The target is a DUF2922 domain-containing protein from Clostridium.

Target sequence: MEYSLSLVFLNTIGSKSALTITDVKQSISADEVKALMNLIIEKDFFLTSKGSFVKPYSAQLVQREVTKFEVK

Starting nanobody, numbered sequentially along its chain: QVQLQESGGGLVQAGGSLRLSCAASGNIDAAYDMGWYRQAPGKEREFVAAIIDGSIRPYADSVKGRFTISRDNAKNTVYLQMNSLKPEDTAVYYCASEGRKYWGQGTQVTVSS

Backbone model:
């Protein structure tokens, strides 16, 4: 099982920008996601053509499952 | 107070791979958060990927699944592995640290069709 977060933020111009965080734990809580999104905003590391991130918009935990078949 | 030096850029055919490096020297505390940005001709500089707070690895959606950021703490070096490259990835790639306060010189990546 592989887990990632799909995070959407509002920019300074009021549009949306998305980030993907890979390799997150299955048990990540809503409070941990909120803290992460606020940390990302506070860090102001994420320059976009539409300005800085100003507040969270949405967050999804995405689960990926891979089944491999032996076909020799 | 921190110096960032990029390397690994070049010309590559579409579908190919490149690995960029960014070595930090000087005050390495200012290189705790490091990331990659790119600027294509006629466009504004945009975020690509970063390592923040020691382990959090955000990616822009345009590169997710194709690019992987990693760090060698012993060498104070951050890497960007770029796979499945497209002509749209053509840009000067910049390394940055500490909230975009310190920047490297940039390294050119050109992806031909």
């Amino acid at each position: 099982m592989e887990y990632s977060l799909s995070l959407v933020f509002l920019n300074t111009i009021g549009s949306k920008s998305a980030l993907t965080i890979t390799d997150v734990k299955q048990s990540i809580s809503a409070d941990e996601v909120k803290a992460l999104m606020n940390l990302i905003i506070e860090k102001d590391f994420f320059l976009t053509s539409k300005g800085s991130f100003v507040k969270p918009y949405s967050a999804q935990l995405v689960q990926r499952e891979v089944t491999k078949f032996e076909v020799k | 107070q921190v110096q960032l030096q990029e390397s690994g850029g070049g010309l590559v055919q579409a579908g190919g791979s490149l690995r960029l490096s960014c070595a930090a020297s000087g005050n390495i505390d200012a290189a705790y958060d490091m990331g990659w940005y790119r600027q294509a001709p006629g466009k504004e500089r945009e975020f690509v990927a970063a390592i923040i707070d020691g382990s959090i690895r955000p990616y822009a959606d345009s590169v997710k699944g194709r690019f992987t950021i990693s760090r060698d703490n012993a060498k104070n070096t951050v890497y960007l592995q770029m796979n499945s490259l497209k002509p749209e990835d053509t840009a000067v790639y910049y390394c940055a640290s500490e909230g975009r306060k310190y920047w490297g010189q940039g390294t050119q990546v050109t992806v031909s069709s």

Every structure and effect described here rests on a computed picture of the interface, not on measurement.

## Mutant 1: Y59N, G99R, R100V

For the Y59N, G99R and R100V mutant, we expect binding to be far weaker than that of the parent, the best design so far. In the parent, binder Y59 makes a backbone hydrogen bond with target T20 and rests against target T22. Binder R100 forms a salt bridge with target D44 and lies against target F45 and L47, while binder G99 only grazes the target. The mutant cannot be placed on the target with confidence, so its contacts do not reveal which swap is responsible. The starting design remains the parent.

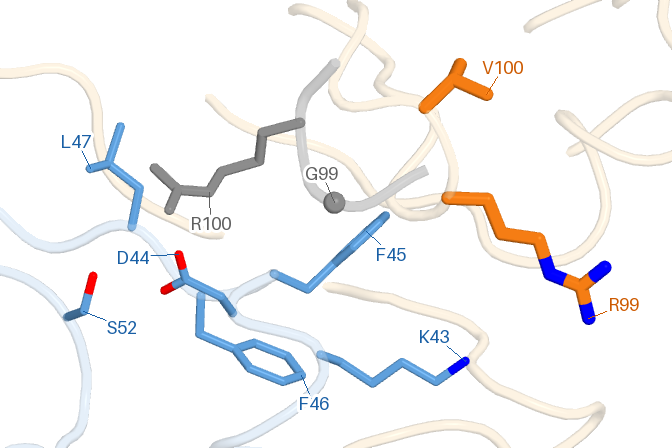
R100V and G99R laid onto the parent's pose near target K43 to L47, with old side chains in gray, new ones in orange and target residues in blue. Dashes in these pictures mark polar contacts in a single prediction; the text counts only contacts that most of the models share.

## Mutant 2: P58A

With P58A present, the binder's hold on the target is predicted to tighten. In the binder's CDR2, proline touches target I21 and F46, whereas alanine keeps only F46. However, neighboring binder R57 gains a backbone hydrogen bond with target T22, and binder I52 now meets target K43. Proline restricts backbone geometry, so its removal plausibly lets this segment pair more fully with the target's strand. P58A is carried forward.

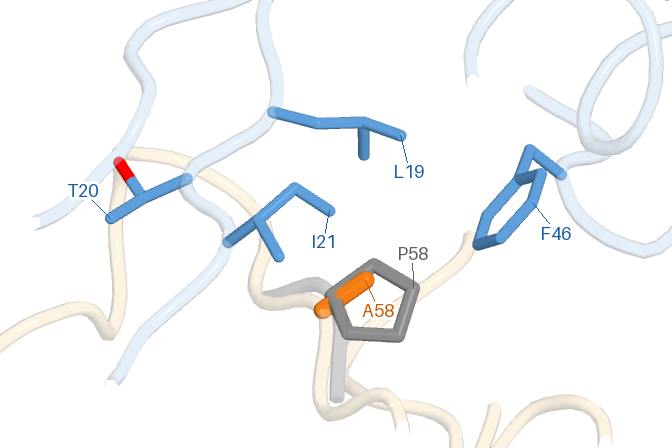
P58A beside target L19, T20, I21 and F46.

## Mutant 3: I28T

The prediction for I28T is a neutral change. Neither isoleucine nor threonine at this CDR1 position makes a lasting contact with the target, which probably explains why a smaller, more polar side chain is tolerated. The swap is not kept.

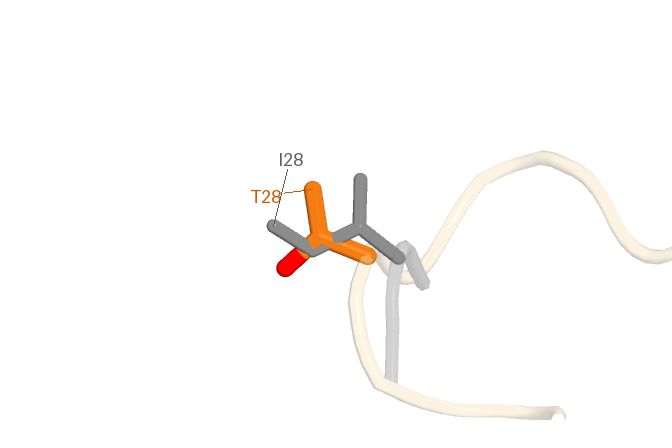
I28T, with no target residue near enough to draw.

## Mutant 4: G35Y, D53N, R57K

For G35Y, D53N and R57K together, we expect stronger binding than the parent's. In CDR1, glycine 35 offers no steady contact, but tyrosine reaches target F45. Binder F47 and A58 also gain contact with that ring as binder D33 shifts its packing to target K43, and binder I52 and A58 lose target F46.

In CDR2, N53 replaces a salt bridge to target K43 with a hydrogen bond. Binder K57 keeps the backbone bond to target T22 but loses the salt bridge to target D23. Better burial of target F45 is a plausible source of the gain, although this mutant cannot separate the swaps. All three are carried forward.

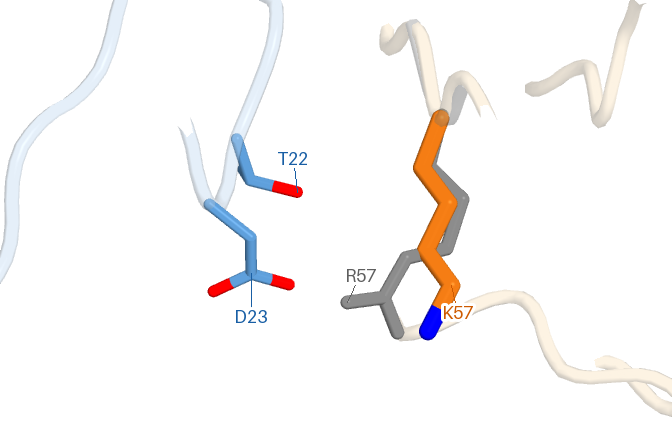
R57K beside target T22 and D23.

## Mutant 5: Y35W, A50S, K57Y

With Y35W, A50S and K57Y in place, the modelled hold loosens greatly. The parent's Y35 and A50 both touch target F45, and its K57 pairs with the backbone of target T22. No reliable bound arrangement emerges for the mutant. Tryptophan may crowd the target's ring, and serine may put a hydroxyl where a nonpolar surface is needed, but K57Y could also contribute. The parent stays.

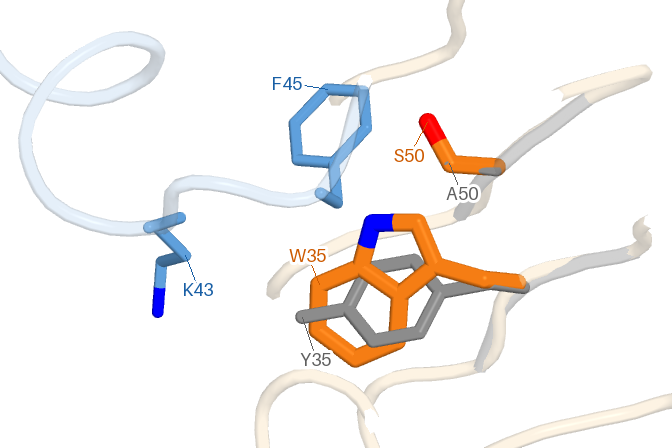
Y35W and A50S laid onto the parent's pose near target K43 and F45.

## Mutant 6: Y35W, I56L, Y59L

Taken together, Y35W, I56L and Y59L are a large predicted setback. They alter three contacts at once: binder Y35 with target F45, binder I56 with L36 on a target helix, and binder Y59 with the target strand at T20 and T22. The mutant's position is too uncertain to assign new contacts. Y35W is shared with the previous mutant, which makes it a suspect without isolating it. None of the swaps is kept.

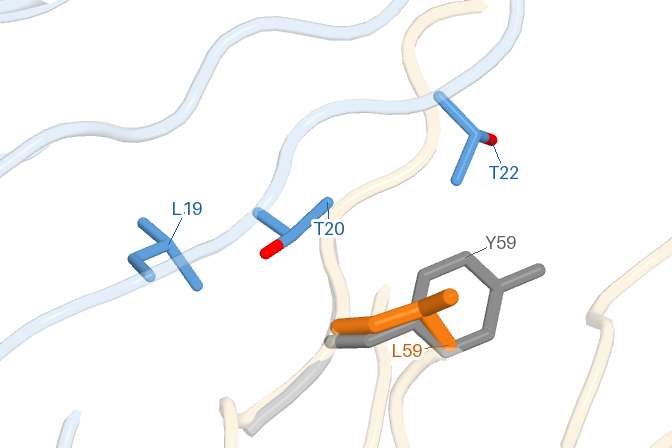
Y59L beside target L19, T20 and T22.

## Mutant 7: Y59S

For Y59S, we expect weaker binding than the parent's. Serine preserves the backbone hydrogen bond with target T20, which needs no particular side chain, but loses the tyrosine's packing against target T22. Binder K57 gains a salt bridge with target D23, apparently too little to compensate. This single swap suggests that the ring at binder position 59 contributes in its own right, and Y59 is retained.

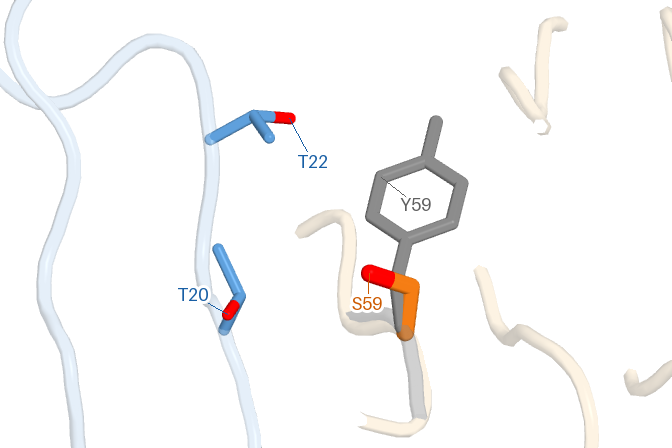
Y59S beside target T20 and T22.

## Mutant 8: R100L

With R100L present, the binder's grip is predicted to hold. Arginine in CDR3 engages target D44 through a salt bridge and a hydrogen bond to its backbone, whereas leucine lies against target F45 and F46. Elsewhere, binder E44 gains a hydrogen bond to the backbone of target S49, and binder A50 and A58 lose target F45. The gains and losses seem to balance, so the arginine's charge appears dispensable. The parent is unchanged.

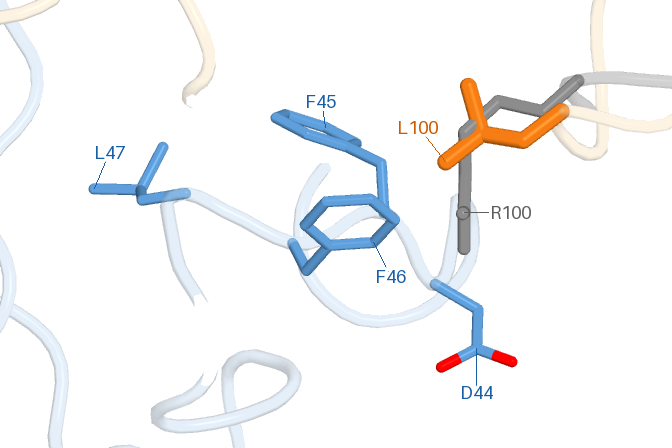
R100L beside target D44, F45, F46 and L47.

## Mutant 9: D33W, Y35M, A58M

The computed result for D33W, Y35M and A58M is a severe setback. In the parent, D33 forms a salt bridge with target K43, while Y35 and A58 touch target F45. The mutant has no dependable pose. Losing the charge, losing the tyrosine ring and adding bulk at positions 33 and 58 are all possible causes. The swaps are dropped.

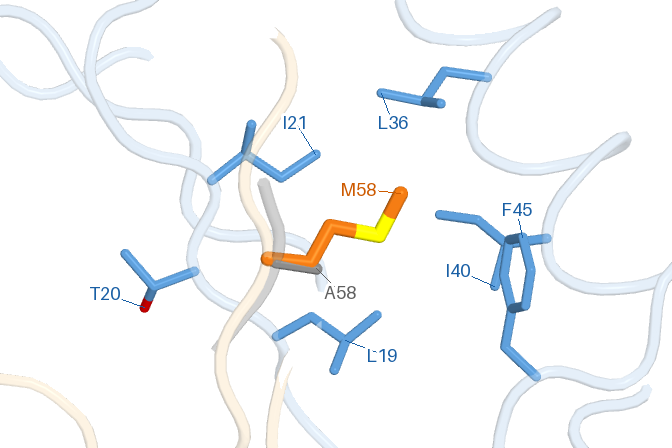
A58M among target L19, T20, I21, L36, I40 and F45.

## Mutant 10: D33N

For D33N, we expect binding to be far weaker than the parent's. This CDR1 aspartate both rests against target K43 and pairs with its positive charge, and with asparagine no confident complex is predicted. The two side chains are nearly the same size, so the likeliest cause is the missing negative charge. D33 is retained.

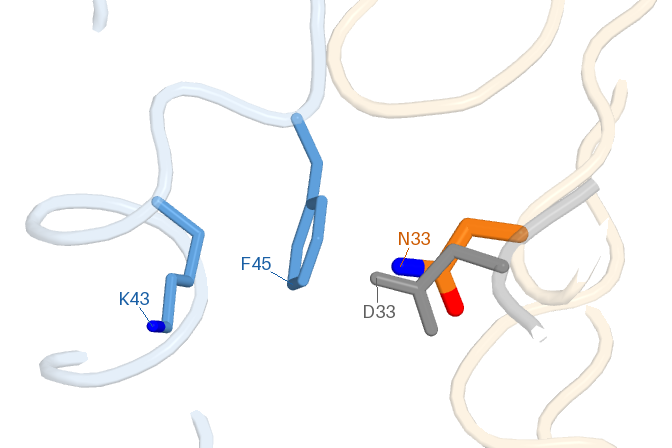
D33N beside target K43 and F45.

## Mutant 11: D29S, N53D, K57R

With D29S, N53D and K57R, the predicted hold stays about the same. Binder position 29 has no steady contact before or after. The other two swaps restore starting residues and bring back salt bridges to target K43 and D23, while binder A58 loses target F45.

These bridges seem to add little, perhaps because pairing charges also means stripping water from them. Since two of mutant 4's swaps can be undone without evident cost, G35Y is the likely source of that gain, assuming D29S is silent. The parent stays.

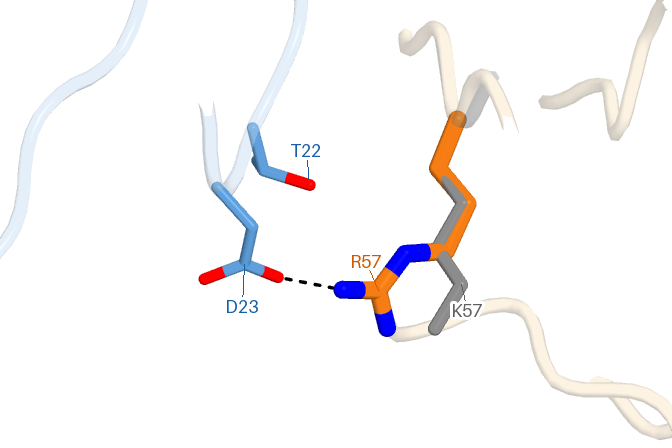
K57R beside target T22 and D23.

## Mutant 12: A50E

A50E amounts to a large predicted setback. The small CDR2 alanine sits against target F45, and the glutamate mutant cannot be positioned reliably. A longer, charged side chain probably fits poorly beside the nonpolar ring, where it would need both room and a polar partner. A50 is retained.

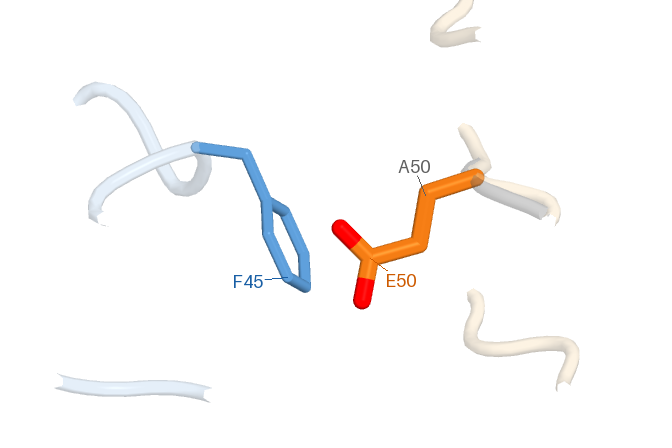
A50E laid onto the parent's pose beside target F45.

## Mutant 13: Y32I, Y35G, S55V

For Y32I, Y35G and S55V together, we expect weaker binding than the parent's. Binder positions 32 and 55 make no lasting contact in either design. Glycine 35 gives up the contact with target F45, and binder F47, A50 and A58 lose that ring too. Binder D33 and R100 touch it instead, and A58 moves to target F46. This fits the idea that Y35 organizes the packing around target F45, though indirect effects of the other swaps remain possible. None is kept.

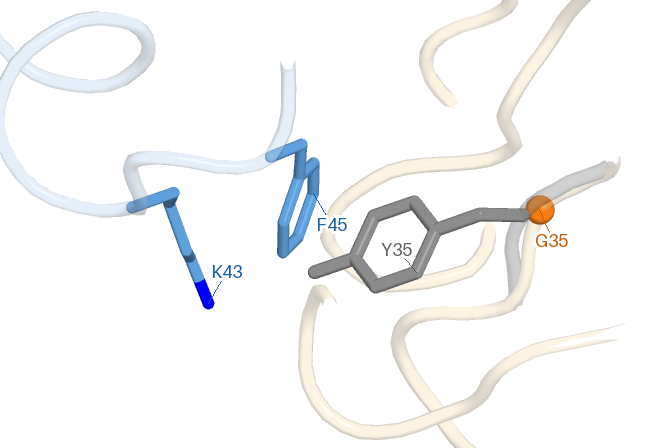
Y35G beside target K43 and F45.

## Mutant 14: A30S, Y35G, A58P

With A30S, Y35G and A58P present, the hold is predicted to loosen sharply. Binder position 30 has no steady contact either way. Binder G35 only brushes target F45, binder F47 loses that ring as D33 picks it up, and P58 returns to target I21 and F46. Two of the swaps reverse changes from earlier improvements, which plausibly accounts for the size of the loss. The parent stays.

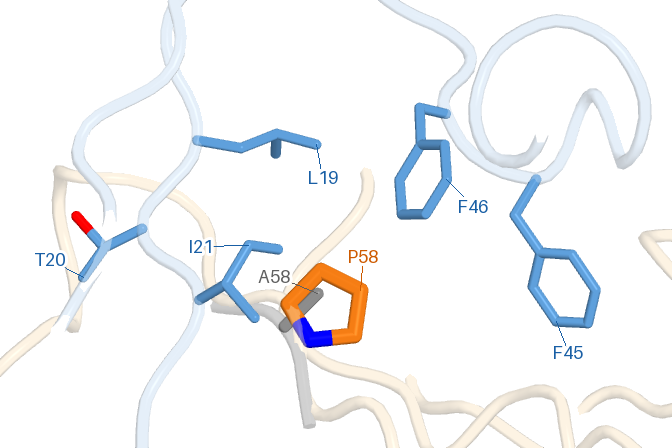
A58P beside target L19, T20, I21, F45 and F46.

## Mutant 15: A31S, Y32M, M34I

The prediction for A31S, Y32M and M34I is an improvement. None of these CDR1 positions holds a steady contact with the target, before or after. Elsewhere, binder E98 in CDR3 gains a salt bridge with target K43, while binder A58 loses target F45 and binder D61 loses its hydrogen bond to target T20. The swaps flank binder D33 and may adjust how the loops meet target K43, but the contacts do not show how, or which swap matters. All three are carried forward.

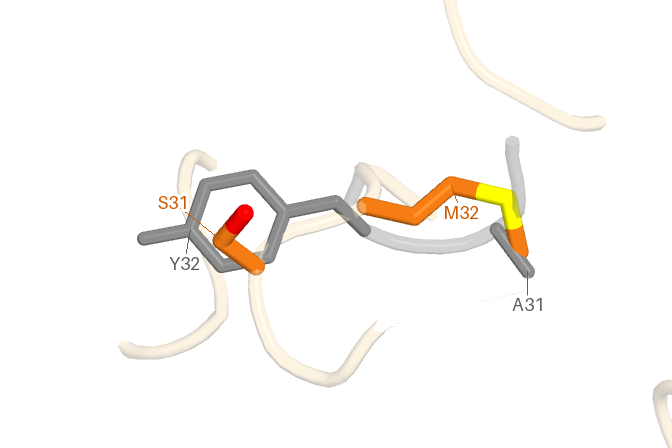
A31S and Y32M, with the old binder laid onto the new pose and no target residue near enough to draw.

## Mutant 16: Y59F

For Y59F, we expect binding on par with the parent's. Phenylalanine keeps both the backbone hydrogen bond with target T20 and the packing against target T22. Read alongside Y59S, this suggests that the ring matters and its hydroxyl does not. The parent keeps Y59.

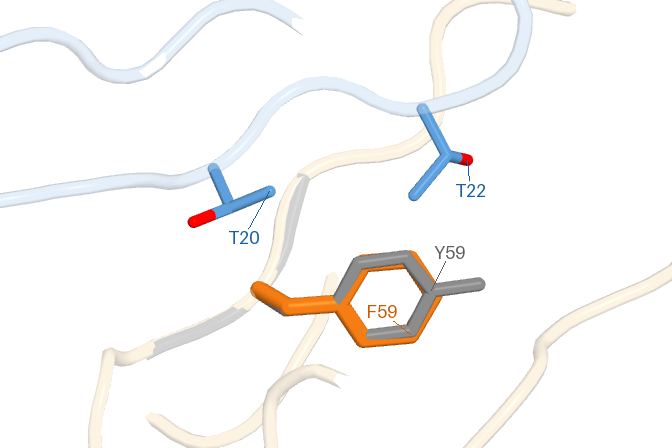
Y59F beside target T20 and T22.

## Mutant 17: Y35L, N53H, Y59F

With Y35L, N53H and Y59F in place, the modelled hold loosens. Binder L35 still touches target F45, H53 keeps a hydrogen bond to target K43 while adding packing against it and target L39, and F59 behaves as before. Binder W103 gains target L47. However, binder A50 loses target F45, and binder I52 and E98 both lose target K43. Because Y59F is neutral alone, the cost probably comes from Y35L, N53H or both. The swaps are not kept.

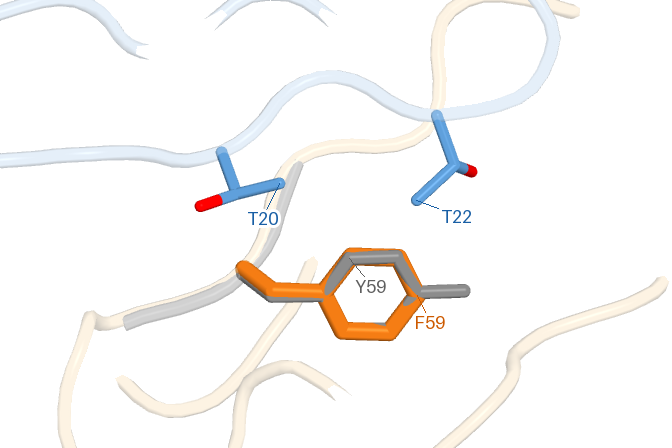
Y59F in this triple mutant, beside target T20 and T22.

## What the target wants from a binder

The best design is mutant 15, which is predicted to bind far better than the starting nanobody. It carries A31S, Y32M, M34I, G35Y, D53N, R57K and P58A.

Final sequence: QVQLQESGGGLVQAGGSLRLSCAASGNIDASMDIYWYRQAPGKEREFVAAIINGSIKAYADSVKGRFTISRDNAKNTVYLQMNSLKPEDTAVYYCASEGRKYWGQGTQVTVSS

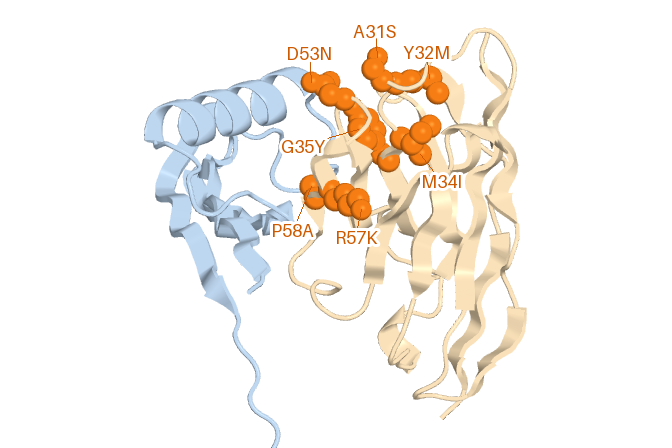
The final complex, with the target in pale blue, the binder in pale orange and side chains that differ from the start as orange spheres.

The predictions favor a snug, largely nonpolar pocket for target F45, built from binder Y35, F47, A50 and I52, with binder Y37 hydrogen bonding to that residue's backbone. Tyrosine is the best-supported choice at position 35, although its alternatives appear only alongside other swaps. Position 50 appears to need a small, nonpolar side chain.

They also favor a negative charge at binder position 33, facing target K43, with N53 and E98 in support. Salt bridges are not equally valuable here: those made from binder positions 53, 57 and 100 seem optional.

Along the target strand, the favored binder pairs the backbones of positions 57 and 59 with target T22 and T20, with alanine at 58 and an aromatic ring, tyrosine or phenylalanine, at 59. On these predictions, the binder changes to avoid are neutralizing D33, putting glutamate at 50, restoring proline at 58, shrinking 59 to serine and, less certainly, replacing Y35.